Designing a minibinder against a DUF1311 protein

The target is a DUF1311 domain-containing protein from Geobacteraceae, and the sequence used may be one domain of it. The site is mostly helical, with adjoining loops, and mixes hydrophobic and charged side chains.

Target sequence: MRGLTITVCLLTILLTATSSHSALKITETDRIDDAYSACLDKSKGVTANMNNCSGDAISKMDKRMNQVYKALMEKLPKPKQELLKNTQRKWLAWRTTEQDLSYALDPNEGGTLQSVSAGGFAYEMLKRRVQELERYLNELEL

Starting binder, 66 residues: MSKLEEIKEIKKELGVLIEMNDKVRAIMAKNGGKGPMTKEEVEALQEKIIKLYMKLKRLQKEVAQQ

Computed backbone of the complex, before any changes:
């Protein structure tokens, strides 16, 4: 996405990365993450607003995960499609149990912060998985 | 202070501040905008909550990456 960044990398000290392998790229995932942070900034620290921010971000990141998964499936031959399908199914099951464990271990059990923290945790787990799938897709598109 | 100890302290403080903010806003809604804190004090409370929550998220991410 940042083709201009690559060009400038050869000419100025302002460049922070010199190659596509190490370069940071703006992606839809980054846009969702930025929107989540902006939502939290506007929340005024109100629990209901913060939970709404997390819910919206999770919904958008879930849609992004499905987009990346579909793109991977379209590029993979059938045996590798089955590998991806199986690992994604196991990840979804693991996510559910990990969320339950994290919620149960929260020292703020029974308080309003527990729900806010759970939303943030769920979002970060989902974002990490999306980024993993995006790395697979990027490697296939090289 | 370790990152885990810092996370614990931040969670403790955030729990108090979030509940205070929710209560103050509820009082002001019932009283036509009047409550136990000035507008400036409410804004400072809200800014502190957001700052601490963003710090908490950053620390939790760092611990998860270790």
């Amino acid at each position: 996405m940042r083709g201009l960044t690559i060009t400038v990398c050869l000419l100025t000290i302002l460049l922070t990365a010199t190659s596509s392998h190490s370069a940071l790229k703006i992606t839809e995932t980054d846009r969702i993450d930025d929107a989540y942070s902006a939502c939290l900034d506007k929340s005024k620290g109100v629990t209901a607003n913060m939970n709404n921010c997390s819910g919206d971000a999770i919904s958008k990141m879930d849609k992004r995960m499905n987009q990346v998964y579909k793109a991977l499936m379209e590029k993979l031959p059938k045996p590798k499609q089955e590998l991806l399908k199986n690992t994604q199914r196991k990840w979804l099951a693991w996510r559910t149990t990990e969320q339950d464990l994290s919620y149960a271990l929260d020292p703020n059990e029974g308080g309003t912060l527990q729900s806010v923290s759970a939303g943030g945790f769920a979002y970060e787990m989902l974002k990490r998985r999306v980024q993993e799938l995006e790395r697979y897709l990027n490697e296939l598109e090289l | 202070m370790s990152k885990l100890e810092e996370i614990k302290e931040i969670k403790k403080e955030l729990g108090v501040l979030i509940e205070m903010n929710d209560k103050v806003r509820a009082i002001m809604a019932k009283n036509g905008g009047k409550g136990p804190m000035t507008k400036e004090e409410v804004e400072a409370l809200q800014e502190k909550i957001i700052k601490l929550y963003m710090k908490l998220k950053r620390l939790q991410k760092e611990v998860a990456q270790q």

Nothing here has been assayed, so all structures and effects on binding are a model's predictions.

The binder meets the target with two helices. Its first runs past the target's Lys44 to Thr47 and Pro107 to Leu113, while its second lies across Ser37, Leu40 and Asp41 and reaches Glu124. All swaps are in the binder. Each mutant is made from and compared with the baseline, the best design so far.

The mutant with M54Q and K61R, both in the second helix, is a far better predicted binder. Met54 only packs against the target's Ser37 and Leu40, whereas Gln54 keeps the Leu40 contact and hydrogen-bonds to Ser37 and Asp41. Arg61, like the lysine, sits near the target's positive Lys127, but it also forms salt bridges with Asp33 and Glu124. The binder's Lys57 gives up Glu124 and settles against Tyr36. Both swaps plausibly satisfy polar groups on the target, and this becomes the baseline.

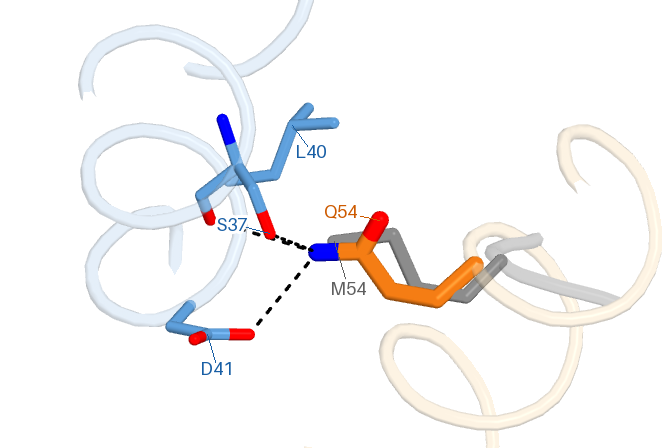
M54Q beside the target's Ser37, Leu40 and Asp41, with the old side chain gray, the new one orange and target residues blue. The close-ups each come from a single predicted structure, whose polar contacts are dashed; the text counts only contacts that most of the models share.

With I50V and K57R, predicted binding is about the same. Arg57 adds salt bridges to the target's Asp33 and Glu124, while the shorter Val50 only grazes Asp41 and Lys44, where isoleucine packs. These acids already pair with the binder's Arg61, so another partner may add little. Neither swap is kept.

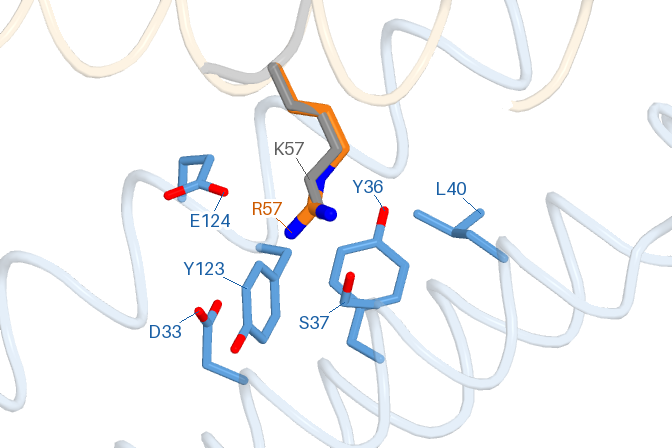
K57R with the target's Asp33, Tyr36, Leu40 and Glu124.

D22V, in the first helix, is predicted to destabilize the complex greatly. Asp22 hydrogen-bonds to the backbone and side chain of the target's Thr47. Valine's side chain can do neither, and the mutant has no reliable placement on the target, suggesting that these bonds anchor the helix.

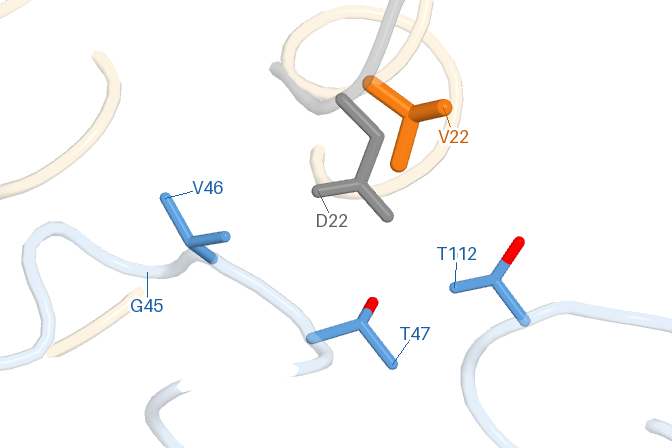
D22V laid onto the baseline pose, near the target's Val46, Thr47 and Thr112.

Combining I18M, I50V and Q60K gives stronger predicted binding. In the first helix, Ile18 rests on the target's Thr112, while the longer, flexible Met18 reaches Thr47, Met50 and Val116. Val50 here retains the packing on Asp41 and Lys44, and Lys60 just brushes Ser117, where glutamine has no lasting contact. Better hydrophobic filling by methionine is a plausible cause, though no swap is isolated. All three enter the baseline.

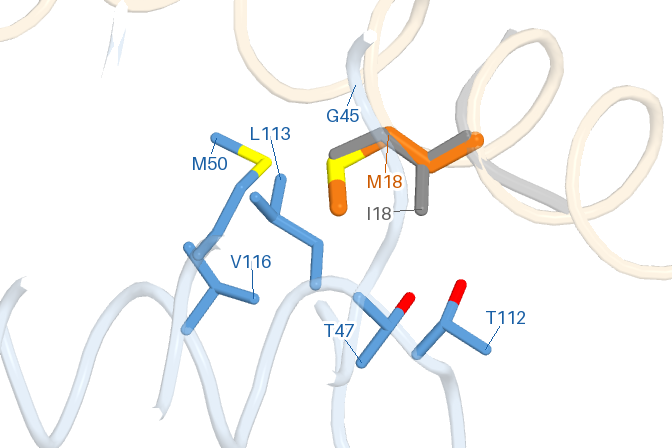
I18M among the target's Thr47, Met50, Thr112 and Val116.

V50I with Q54M restores two starting residues and is a poorer predicted binder. Ile50 touches the same target residues as valine, but Met54 forfeits the hydrogen bonds to Ser37 and Asp41. That loss is the likelier cause, and a regained salt bridge from the binder's Lys57 to Glu124 does not make up the difference.

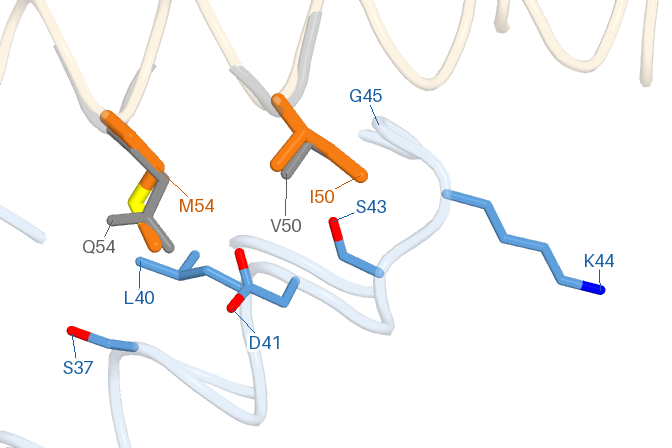
V50I and Q54M beside the target's Ser37, Leu40, Asp41 and Lys44.

Predicted binding is much weaker with V50E, Q54N and R61Y, and no dependable pose emerges. Judging from the baseline, Glu50 would bring negative charge near the target's Asp41, Asn54 may be too short for glutamine's hydrogen bonds, and Tyr61 cannot form salt bridges. Any of these could be responsible.

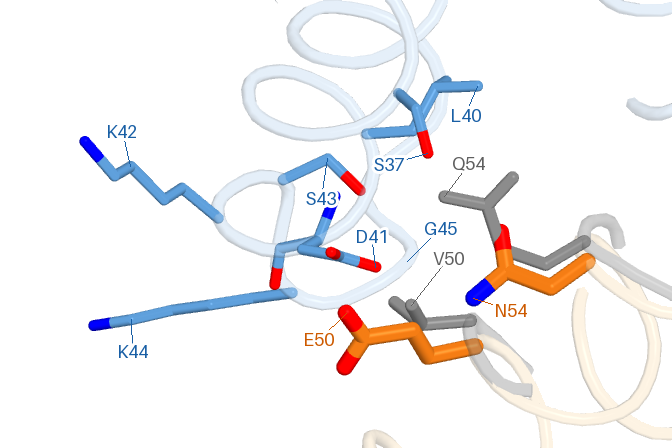
V50E and Q54N laid onto the baseline pose, near the target's Ser37, Asp41 and Lys44.

E19A, V50L and K60L together make a far poorer predicted binder, whose position on the target is uncertain. The binder's Glu19 and Lys60 only skim the target's Thr112 and Ser117, so the contacts explain little. Leucine branches differently from valine and may fit badly against Asp41 and Lys44, but it is not tested alone.

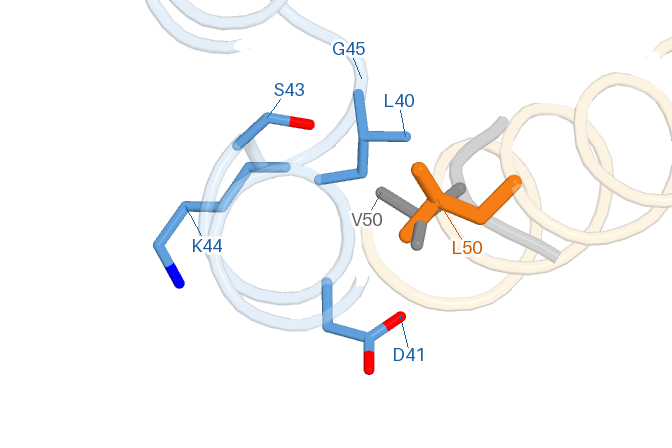
V50L near the target's Leu40, Asp41 and Lys44.

K11Y, early in the first helix, leaves predicted binding essentially unchanged. Lys11 packs on the target's Leu113, and the tyrosine ring covers Pro107 as well. The extra contact brings no evident benefit, so lysine stays.

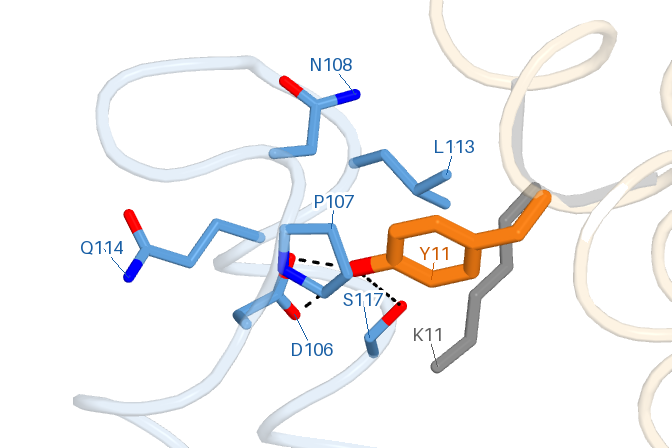
K11Y beside the target's Pro107 and Leu113.

The set E19Q, V50K and Q54I is predicted to destabilize the complex severely, leaving no trustworthy pose. Ile54 cannot reproduce the hydrogen bonds to the target's Ser37 and Asp41, and Lys50 would put a long, positive side chain beside Lys44. Both seem likelier causes than the swap at the binder's peripheral Glu19.

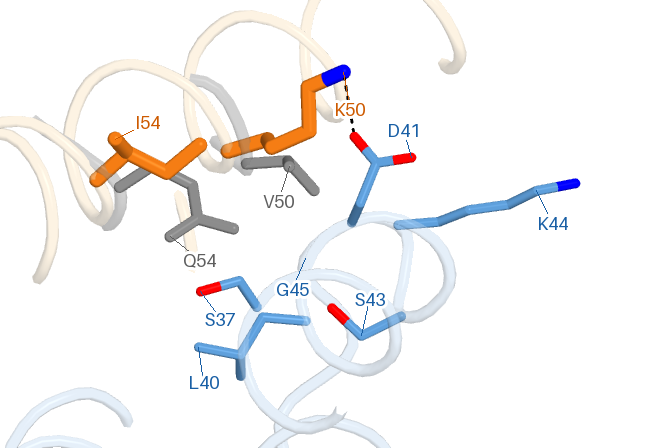
V50K and Q54I near the target's Ser37, Asp41 and Lys44.

R25V, in the first helix, is predicted to stabilize the complex. Arginine and valine both pack on the target's Val46, and a compact hydrophobic side chain may suit that neighbor better than a long charged one. The binder's Lys11 also gains a salt bridge to Asp106, so the benefit could be partly indirect. Val25 joins the baseline.

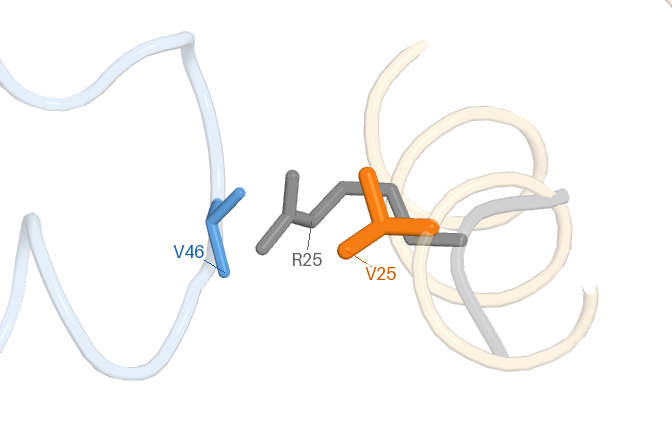
R25V next to the target's Val46.

With M18A and N21Y, predicted binding is far weaker. Ala18 still touches the target's Leu113 but no longer reaches Val116. Asn21 hydrogen-bonds to the backbone of Lys44 and Gly45, whereas the bulky Tyr21 finds no stable contact. The binder's Asp22 trades its bond to the Thr47 backbone for one to Thr112, and Lys11 loses Asp106 and Leu113. The pair appears to loosen the whole first helix.

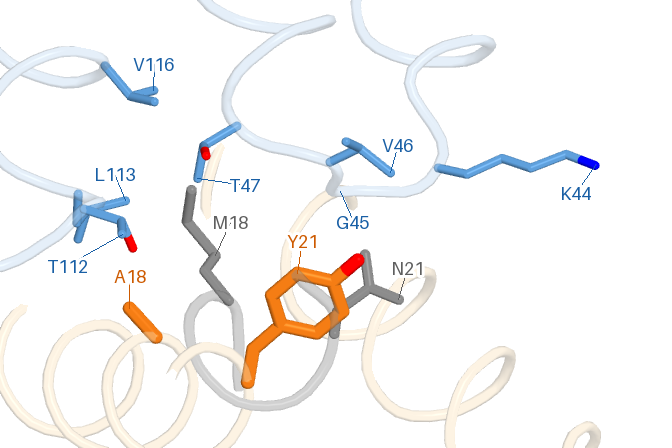
M18A and N21Y near the target's Lys44, Gly45, Leu113 and Val116.

The mutant carrying Q46H, K57R and R61M is a much poorer predicted binder. His46 packs on the target's Lys44 as glutamine does, and Arg57 adds contacts with Tyr36 and Glu124. Met61 still lies against Glu124 but has no charge to pair with it or Asp33. Since K57R appeared earlier in a neutral mutant, losing Arg61 is the leading suspect, although the binder's Lys11 also lets go of Asp106.

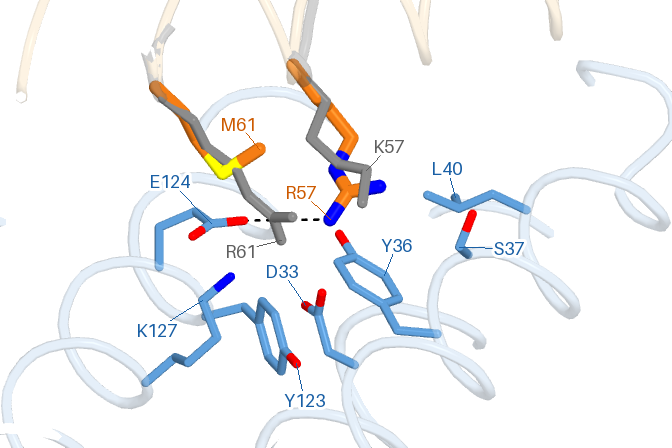
K57R and R61M with the target's Asp33, Tyr36 and Glu124.

K11H plus Q54Y weakens predicted binding. His11 exchanges the target's Asp106 and Leu113 for packing on Pro107 and hydrogen bonds to Asn108. Tyr54 still bonds to Asp41 and the Ser37 backbone, but misses the serine side chain. The binder's Lys57 also leaves Leu40, and Arg61 leaves Asp33, perhaps because the large ring disturbs the seating of the second helix.

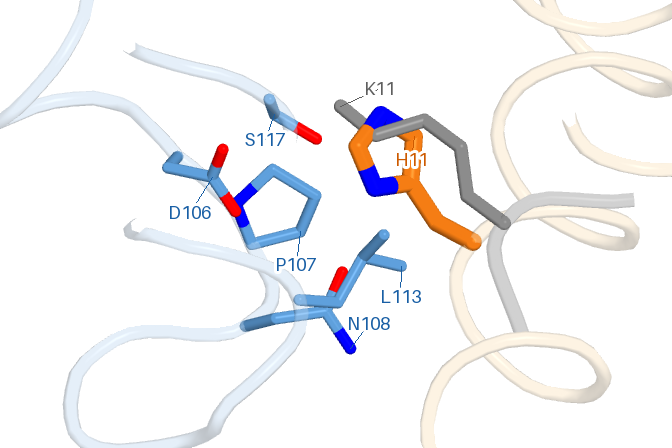
K11H with the target's Asp106, Pro107, Asn108 and Leu113.

V50I with R61K is predicted to destabilize the complex substantially. The binder shifts, neither new side chain holds a contact, and Gln54 loses its bond to the target's Ser37 backbone. Ile50 was present in an earlier baseline, so suspicion falls more on Lys61. Positive charge alone may not replace arginine's broad guanidinium group between Asp33 and Glu124.

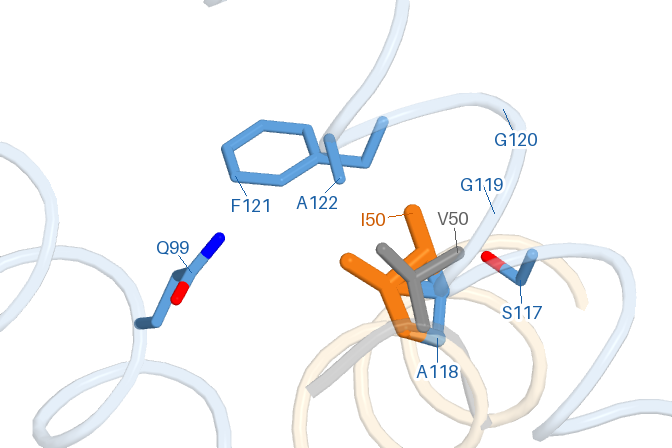
V50I with the old binder laid onto the new pose, near the target's Ser117, Gly120 and Phe121.

E19A, V50I and R61I yield much weaker predicted binding, again with a displaced binder. Ile61 has no salt bridges and packs instead on the target's Phe121, Glu124, Met125 and Arg128. Ala19 has no lasting contact, Ile50 only grazes the surface, and the binder's Gln54 loses its bonds to Ser37. The new hydrophobic contacts apparently cannot replace the polar ones.

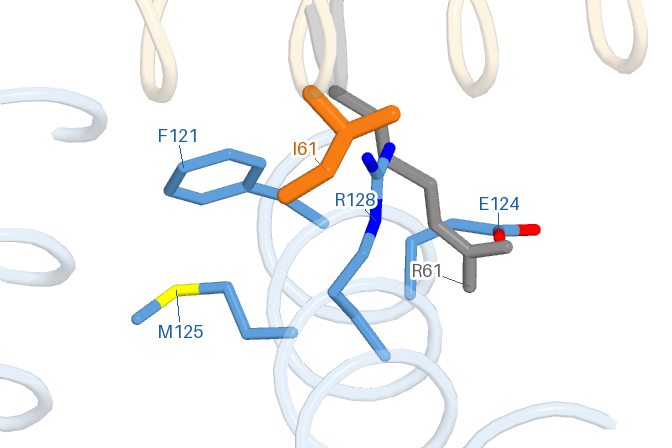
R61I with the old binder laid onto the new pose, near the target's Phe121, Glu124, Met125 and Arg128.

R58K makes no appreciable difference to predicted binding. Neither side chain at this second-helix position engages the target consistently, and the charge is conserved. The baseline keeps arginine.

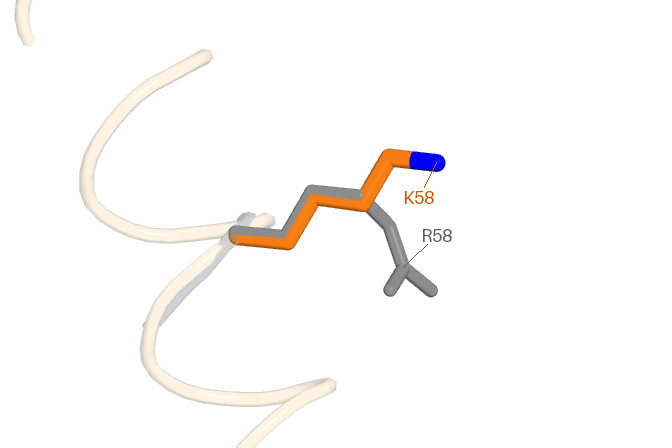
R58K, with no target residue close enough to be drawn.

N21D, Y53H and R61Q produce a far poorer predicted binder with no credible pose. Asp21 lacks the amide that can donate hydrogen bonds to the target's backbone at Lys44 and Gly45. His53 is smaller and more polar than the tyrosine spanning Leu40, Met50, Leu113 and Val116, and Gln61 is uncharged. Their separate costs are unknown.

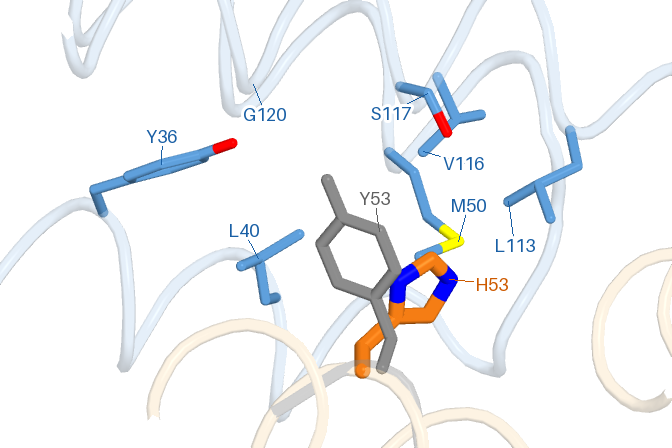
Y53H laid onto the baseline pose, near the target's Leu40, Met50, Leu113 and Val116.

The best design overall is the baseline reached with R25V, carrying I18M, R25V, I50V, M54Q, Q60K and K61R. It is a far better predicted binder than the start, and its interface is modelled with confidence.

Final binder: MSKLEEIKEIKKELGVLMEMNDKVVAIMAKNGGKGPMTKEEVEALQEKIVKLYQKLKRLKREVAQQ

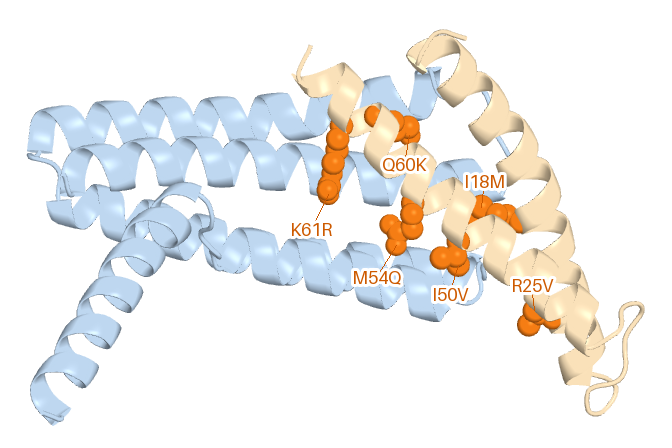
The final complex, with the target pale blue, the binder pale orange and side chains that differ from the start as orange spheres.

The predictions favor a hydrophobic center flanked by well-matched polar groups. The binder's Leu14, Met18 and Tyr53 together cover the target's Leu113 and Val116, with the tyrosine also reaching Leu40 and Met50. The first helix does best with Asp22 bonding to the target's Thr47, Asn21 holding the backbone of Lys44 and Gly45, and a small hydrophobic residue at 25 against Val46. The second favors a compact branched side chain at 50, glutamine at 54 for the target's Ser37 and Asp41, and arginine at 61 for Asp33 and Glu124.

The models argue against hydrophobic replacements at binder positions 22, 54 and 61, charge at 50, bulk at 21 and trimming at 18 or 53, and even lysine looks inadequate at 61. Of these warnings, only the one for Asp22 rests on a single swap, and the rest are inferred from combinations.